The target is elongation factor P from Sphingomonadales.

Target sequence: MRKLIALIAVLAASAPAHGLNGGMLKTMPHGRYECALPGDATGPAWTSVPDESFVLSGASSYRSEAGHGTYILKGRNFTFTRGPFKGRNFRRTGNAELQSIEPEGSLGRMICIRVSSTH

Starting antibody Fv, with heavy (HC) and light (LC) chains each numbered sequentially: VH: QVQLQQSGPRLVRPSQTLSLTCAISGDSIDKEFTFWSWIRQSPSRGLEWLGRTYYADRWNDDYAVSVKSRITVNPDTSRNQFTLQLNSVTPEDTALYYCARRQDTEDSYGWNFDYWGQGTLVTVSS VL: QSALTQPASVSGSPGQSITISCTGTSSDAEYRDFVSWYQQHPDKAPKVLLYEVSKRASGVSSRFSGSKSGNTASLTISGLQAEDQADYHCSSLARGLQLVFGGGTKLTVL

This is the structural model for those sequences.
């Protein structure tokens, strides 16, 4: 009897939601993402930043050389939520491409792209 | 159906500016996950990616380092087209120039170009 | 020089299978997952055939297939036809997120 009362009330009555006007929660394609900054005029077009690189796997998990954690993707806003990258924000600019967001909210210069499907 | 139609002059003098236009039909220049590039082809360098423009919260551009100091790629939403400007050209800029689209889909990842303009052979000589 | 090496030319007879190689000079073979292949007929723009090594672009015949082993990606054309005579280009993201193209391969159908 006590079990039926707890199931009825709140969660079953909630309408299904596709996220409100900001898009649904999603995941990025699994694989290894390499991050880079624009290079200077005398070097390559891009300079790798290996310390920022990561592997995306599972539903919303990542790993890096510094450790592992989780992320969320809400609309085009990607945020590391746990682990060594916690608090880093990105804008999803392509299906498997992210552009960094600076702490003040402006788009940064770093781009991370999926270079391999290897998990 | 998506089509990219190029226009612009075919002969440019050294030290002048090369300007080309790519008009888009069947798609919108500000479409999400869509990137508009210029690529050139020459016997000595083959195919060479020059740069792109795309809309993600604002207009963004990225340029190849070899031309970064001389190139501008500009979108024009009112005409649904984008332009290439390459300043201070030399004979080494003689090439067949293409505009091209990259569009990411649920099943596509990475840097590939699914639609190309017809090509414009630009000769840089006096 | 190009970081992706292709043979300058290959040839085959109608009905045969042929393979065009695309070999990277990088030791990072894993970064070749995004190899794309383009077909270019004379006086025409390139047309994408394959992306991500082996995925066919929309409308591309199943006669075109792709594979990768180590630093070498391969385009295979089975049941060779006269209209397959064209130039073929590979592309990939090299180390440092640089988009590069191979030098191209001229396919002659005998």
């Amino acid at each position: 009897m006590r079990k039926l009362i707890a199931l009825i009330a709140v969660l079953a009555a909630s309408a299904p939601a596709h996220g409100l006007n900001g898009g649904m929660l999603k995941t990025m394609p699994h694989g290894r993402y390499e991050c880079a900054l624009p290079g200077d005029a005398t070097g390559p077009a891009w300079t790798s930043v290996p310390d920022e690189s990561f592997v995306l796997s599972g539903a919303s998990s990542y790993r890096s050389e510094a450790g592992h954690g989780t992320y969320i993707l809400k609309g085009r806003n990607f945020t590391f939520t746990r682990g060594p990258f916690k608090g880093r924000n990105f804008r999803r600019t392509g299906n498997a491409e992210l552009q960094s967001i600076e702490p003040e909210g402006s788009l940064g210069r770093m781009i991370c792209i999926r270079v391999s499907s290897t998990h | 159906q998506v089509q990219l139609q190029q226009s612009g002059p075919r002969l440019v003098r050294p030290s002048q500016t090369l300007s080309l236009t790519c008009a888009i039909s069947g798609d919108s220049i500000d479409k999400e996950f869509t990137f508009w590039s210029w690529i050139r082809q020459s016997p000595s360098r083959g195919l060479e990616w020059l740069g792109r423009t795309y809309y993600a919260d604002r207009w963004n551009d990225d340029y190849a380092v070899s031309v970064k100091s001389r190139i501008t790629v500009n979108p024009d939403t009112s005409r649904n087209q984008f332009t290439l400007q390459l300043n201070s050209v030399t004979p080494e800029d003689t090439a067949l120039y293409y505009c091209a689209r990259r569009q990411d889909t649920e099943d596509s990842y990475g840097w590939n170009f699914d639609y190309w303009g017809q090509g414009t052979l630009v000769t840089v000589s006096s | 020089q190009s970081a992706l090496t292709q043979p300058a030319s290959v040839s085959g007879s109608p009905g045969q299978s042929i393979t065009i190689s695309c070999t990277g000079t990088s030791s990072d073979a894993e970064y070749r997952d995004f190899v794309s292949w383009y077909q270019q007929h004379p006086d025409k723009a390139p047309k994408v055939l394959l992306y991500e090594v082996s995925k066919r672009a929309s409308g591309v015949s199943s006669r075109f297939s792709g594979s990768k082993s180590g630093n070498t990606a391969s385009l295979t054309i089975s049941g060779l036809q006269a209209e397959d005579q064209a130039d073929y280009h590979c592309s990939s993201l090299a180390r440092g997120l640089q988009l590069v193209f191979g030098g191209g391969t001229k396919l002659t159908v005998l």

Nothing here is measured: all structures and effects on binding are computed predictions.

## Variant 1

LC F34->N/A57->P is predicted to bind better than the starting design. LC F34 rests against target R114 and V115, whereas asparagine keeps the V115 contact and hydrogen-bonds to the R114 backbone. A small amide may suit this accessible backbone, although its effect is not isolated. LC position 57 makes no stable target contact before or after. Both mutations enter the parent, the best design so far.

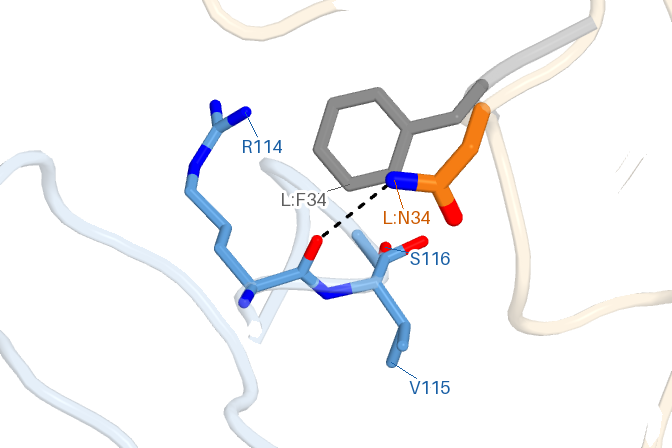
LC F34->N beside target R114, V115 and S116, with the old side chain gray, the new one orange and the target's residues blue. Here and below, any dashes link polar atoms that lie close in one sampled model; some don't hold up in repeat predictions, and the text doesn't count them.

## Variant 2

The computed effect of HC N60->H/LC Y31->K on binding is neutral. Histidine trades a hydrogen bond to target Q99 for packing against L107. LC Y31 only grazes the target, while lysine lies against target R32 and forms a backbone hydrogen bond to it. Gains and losses may cancel, and the parent is unchanged.

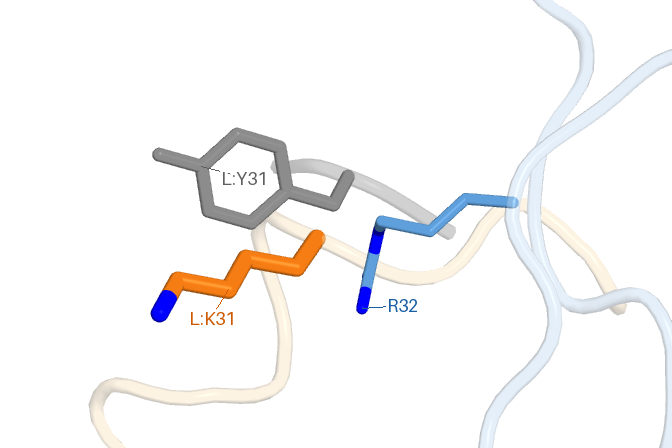
LC Y31->K beside target R32.

## Variant 3

HC F35->T/LC L97->V keeps predicted affinity near the parent's level. Threonine gives up the ring's contacts with target G94 and E97. Valine retains target I113 but exchanges E34, C35, A36 and I111 for W46, while nearby LC R95 and Q98 reach target S48 and A45, respectively. These new contacts may offset the losses. Neither mutation is kept.

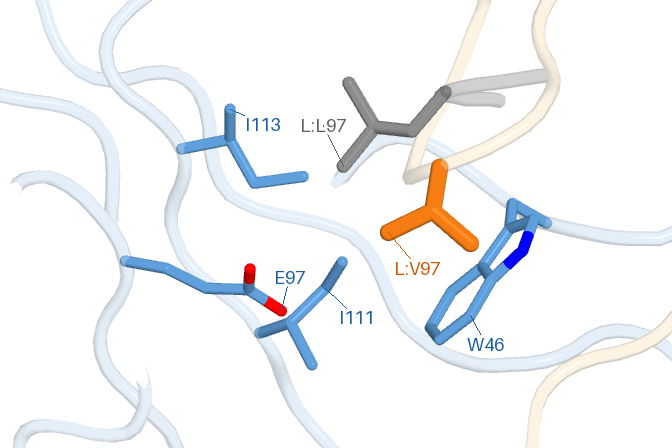
LC L97->V with target W46, E97, I111 and I113, the old binder superposed on the new pose.

## Variant 4

With HC F33->S/LC D33->Y, the binder is expected to be far weaker than the parent. HC F33 covers target R92 through N95, and LC D33 pairs its backbone with that of target V115 while touching S116. The variant cannot be placed reliably, so its contacts are unknown. Lost aromatic packing or crowding by tyrosine could be responsible, and both mutations are dropped.

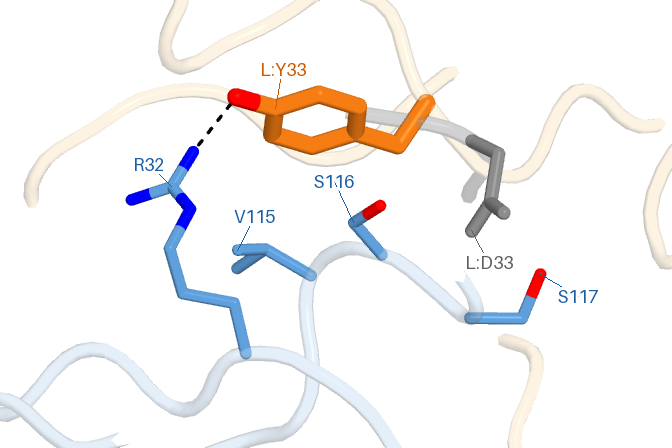
LC D33->Y with target R32, V115, S116 and S117.

## Variant 5

The modelled interface of HC E106->D/LC L97->P is better than the parent's. Either acid at HC position 106 only brushes target N95. Proline leaves leucine's broader footprint for target W46 and I113, and LC R95 gains a hydrogen bond to target S48. Valine makes similar contacts in variant 3 without a net gain, so proline's rigidity may matter, although the accompanying mutations differ. This variant becomes the parent.

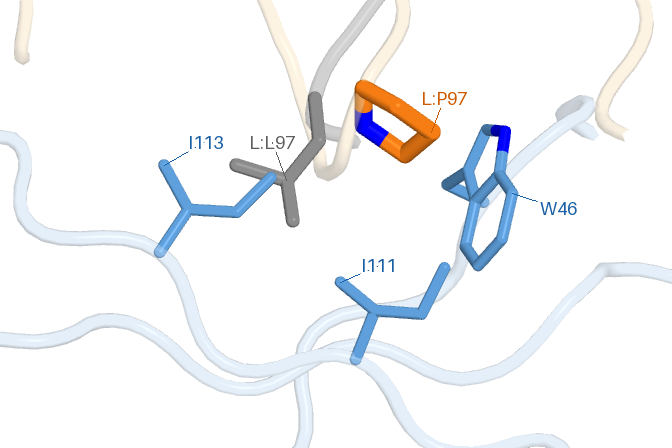
LC L97->P with target W46, I111 and I113, the old binder superposed on the new pose.

## Variant 6

Against the parent, HC R58->F/D107->Y is predicted to be about equivalent. Arginine touches target L107 and hydrogen-bonds to its backbone, whereas phenylalanine finds no lasting contact. HC position 107 stays disengaged, and HC Y109 gains contact with target N95. The arginine's contacts thus seem dispensable or readily offset. The parent stands.

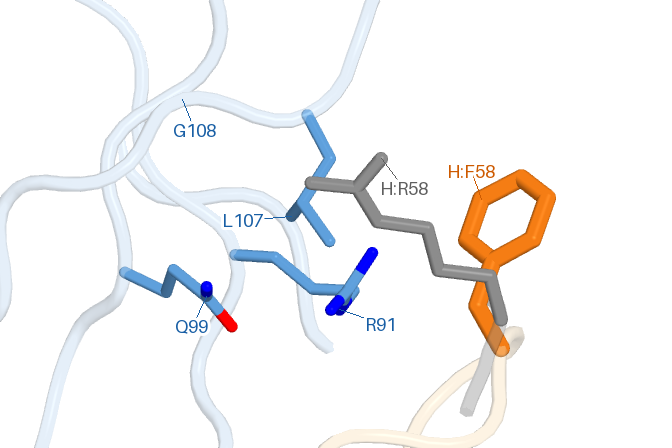
HC R58->F with target R91, Q99, L107 and G108.

## Variant 7

The computed effect of HC E32->W/N60->Q on binding is favorable. Tryptophan gives up glutamate's salt bridge to target R76 but lies against both R76 and R91, plausibly because a broad aromatic ring suits arginine's flat, cationic group. Glutamine, longer than asparagine, turns a marginal contact with target Q99 into a hydrogen bond. Either mutation could account for the gain, and both are carried forward.

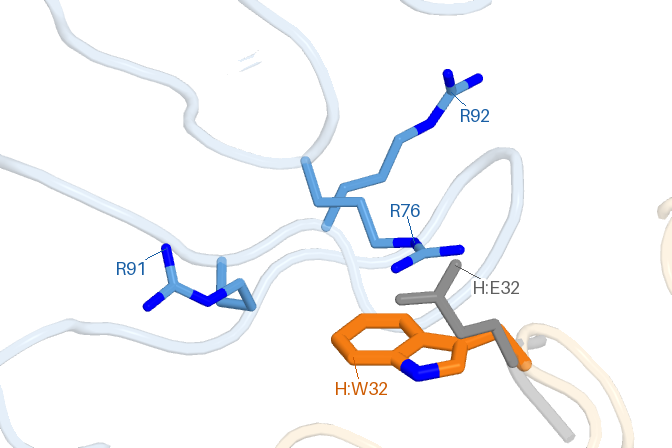
HC E32->W with target R76, R91 and R92.

## Variant 8

Relative to the parent, HC R52->Y/LC D33->P sharply lowers predicted affinity. HC R52 forms a salt bridge with target E97, and LC D33 hydrogen-bonds along target V115, S116 and S117. No dependable binding geometry emerges for the variant. Tyrosine lacks the charge, and proline lacks both a backbone NH and a polar side chain, so either could remove an anchor. Both are discarded.

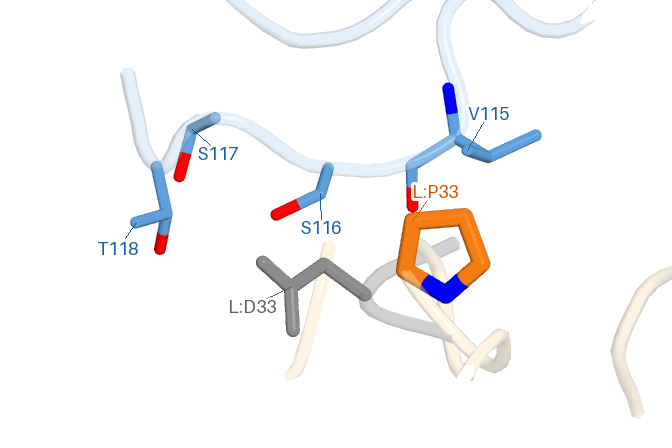
LC D33->P with target V115 through T118, the variant superposed on the parent's pose.

## Variant 9

With HC W32->D/LC P97->L, the binder is expected to be much weaker than the parent. Aspartate replaces packing against target R76 and R91 with a salt bridge to R76. Leucine leaves target W46 and returns to E34, C35 and A36, keeping I111 and I113. Elsewhere, HC K68 loses its hydrogen bond to the target D40 backbone. The loss suggests that at least one of the replaced rings matters, and the parent retains both.

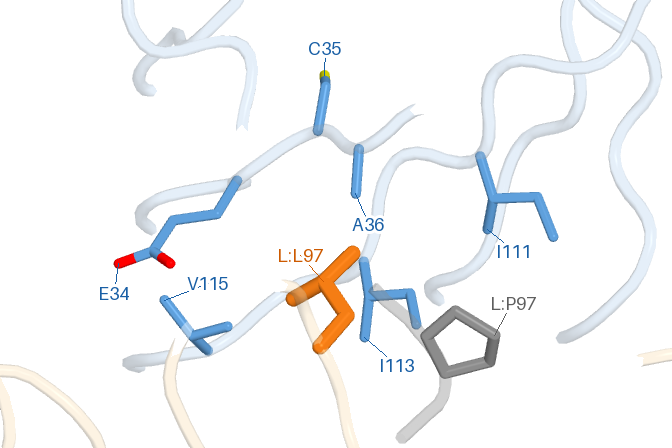
LC P97->L with target E34, C35, A36, I111 and I113, the old binder superposed on the new pose.

## Variant 10

The modelled interface of HC R58->L/LC G96->Y is far worse than the parent's. HC R58 touches target L107, and LC G96 skims target A36, W46, I111 and I113. The variant's placement is too uncertain to assign contacts. Since variant 6 tolerates losing the arginine, the likelier cause is tyrosine crowding the hydrophobic patch or distorting the loop. Neither mutation is adopted.

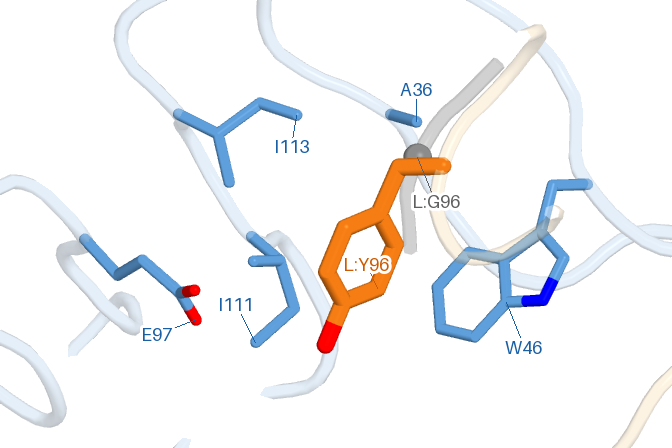
LC G96->Y with target A36, W46, E97, I111 and I113.

## Variant 11

HC W32->D/LC R32->L is predicted to bind about as well as the parent. Aspartate again exchanges aromatic packing for a salt bridge to target R76. Leucine loses arginine's salt bridge to target E34 and its V115 contact, but LC E30 now pairs with target R32 and touches V115. This points to LC P97->L as the main liability in variant 9, unless the light-chain rearrangement here compensates for losing tryptophan. The parent is retained.

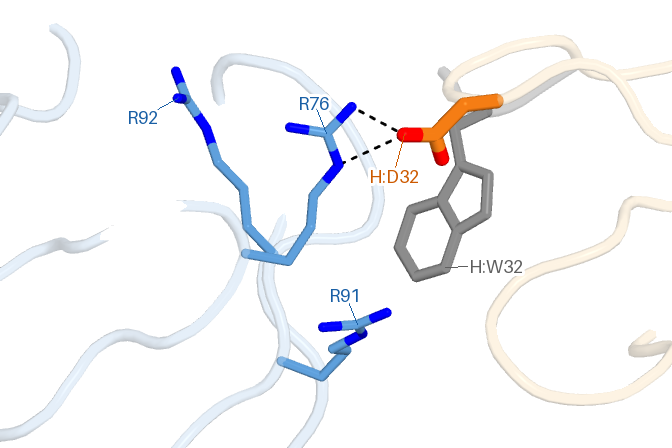
HC W32->D with target R76, R91 and R92.

## Variant 12

The computed effect of HC R52->N/LC P97->S on binding is strongly unfavorable. The parent's residues supply a salt bridge to target E97 and packing against W46, I111 and I113, while the variant settles into no trustworthy arrangement. Neutral asparagine cannot replace the charge, and flexible, polar serine probably suits the hydrophobic patch poorly. Their effects cannot be separated, and both are dropped.

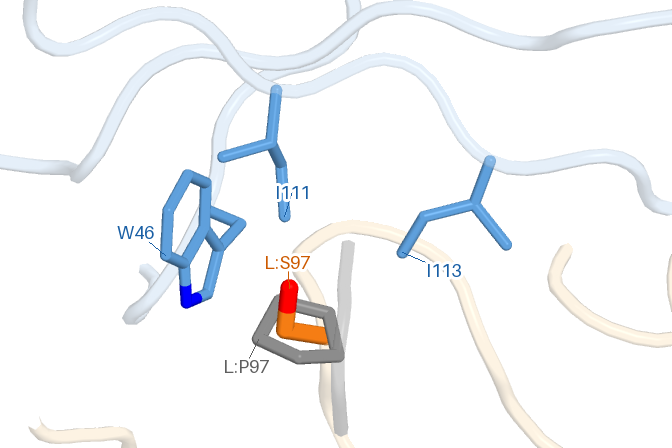
LC P97->S with target W46, I111 and I113, the variant superposed on the parent's pose.

## Variant 13

HC F33->W/T105->N takes predicted affinity far below the parent's. Tryptophan contacts target R91 instead of the stretch from R92 to N95, and asparagine loses threonine's backbone hydrogen bond to target N95. The salt bridge between LC E52 and target R114 also disappears. Both mutations thus accompany a retreat from target N95, which may explain the loss. Neither is kept.

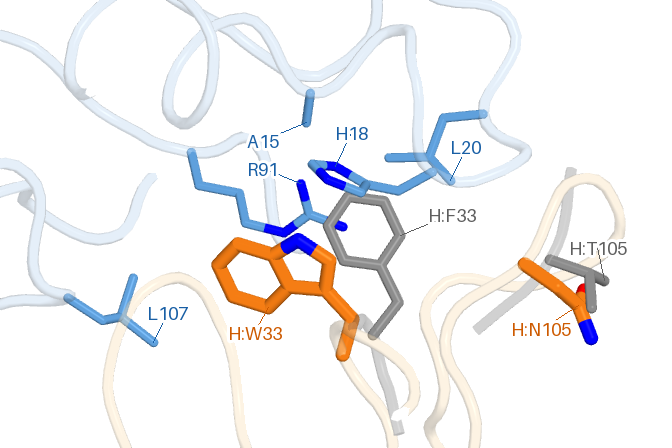
HC F33->W/T105->N with target A15, H18, L20, R91 and L107, the old binder superposed on the new pose.

## Variant 14

With HC F35->N/LC R95->H, binding is expected to be comparable to the parent's. Asparagine loses only glancing contacts with target T93, G94 and E97. Histidine stays against target W46 and S48 but hydrogen-bonds to E34 instead of S48, apparently an even exchange. The parent is unchanged.

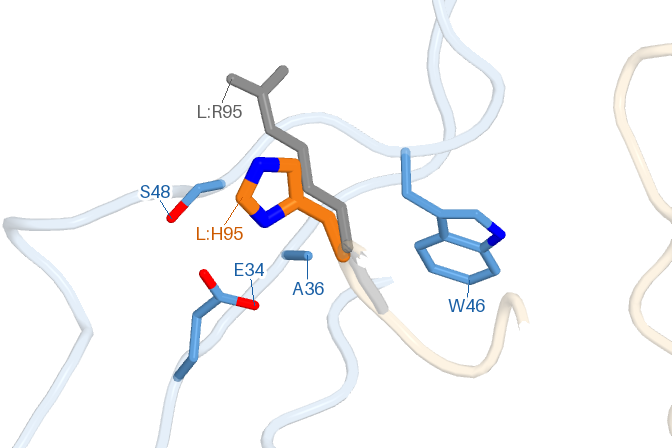
LC R95->H with target E34, A36, W46 and S48.

## The resulting design and the target's preferences

The best design is variant 7, which carries HC E32->W/N60->Q/E106->D and LC F34->N/A57->P/L97->P and is predicted to bind far better than the starting design.

Final sequence: VH: QVQLQQSGPRLVRPSQTLSLTCAISGDSIDKWFTFWSWIRQSPSRGLEWLGRTYYADRWQDDYAVSVKSRITVNPDTSRNQFTLQLNSVTPEDTALYYCARRQDTDDSYGWNFDYWGQGTLVTVSS VL: QSALTQPASVSGSPGQSITISCTGTSSDAEYRDNVSWYQQHPDKAPKVLLYEVSKRPSGVSSRFSGSKSGNTASLTISGLQAEDQADYHCSSLARGPQLVFGGGTKLTVL

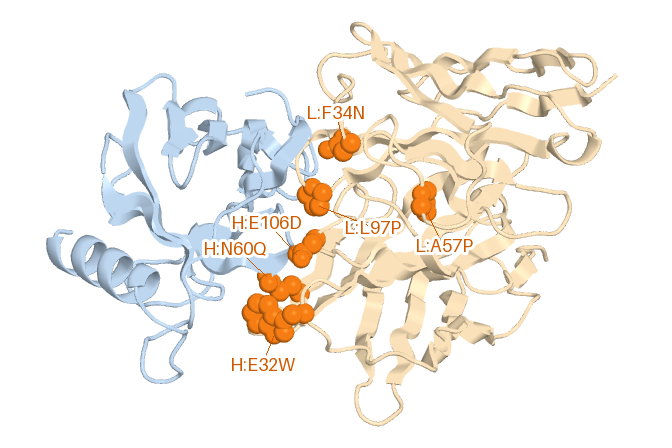
The final complex, with the target pale blue, the binder pale orange and side chains that differ from the start as orange spheres.

On the heavy chain, the predictions favor phenylalanine at position 33 across target R92 through N95, with HC D104 and T105 hydrogen-bonding to target N95. Complementary charges surround this patch: HC R52 and R102 pair with target E97, and HC D57 with target R91. HC W32 against the target's arginines and HC Q60 reaching target Q99 are favored together, although the tryptophan is replaceable in at least one setting.

On the light chain, they favor small polar residues, D33 and N34, along target V115 through S117. The target's hydrophobic patch of W46, I111 and I113 appears best served by a compact loop carrying LC G96 and P97.

The predictions disfavor variants that remove the charge of HC R52, put serine or tryptophan at HC position 33, put tyrosine or proline at LC position 33, enlarge LC G96 to tyrosine, or replace LC P97 with leucine or serine. HC positions 35 and 58 and LC positions 31, 32 and 95 appear more tolerant. Because every variant pairs two mutations, each single-position preference remains an inference.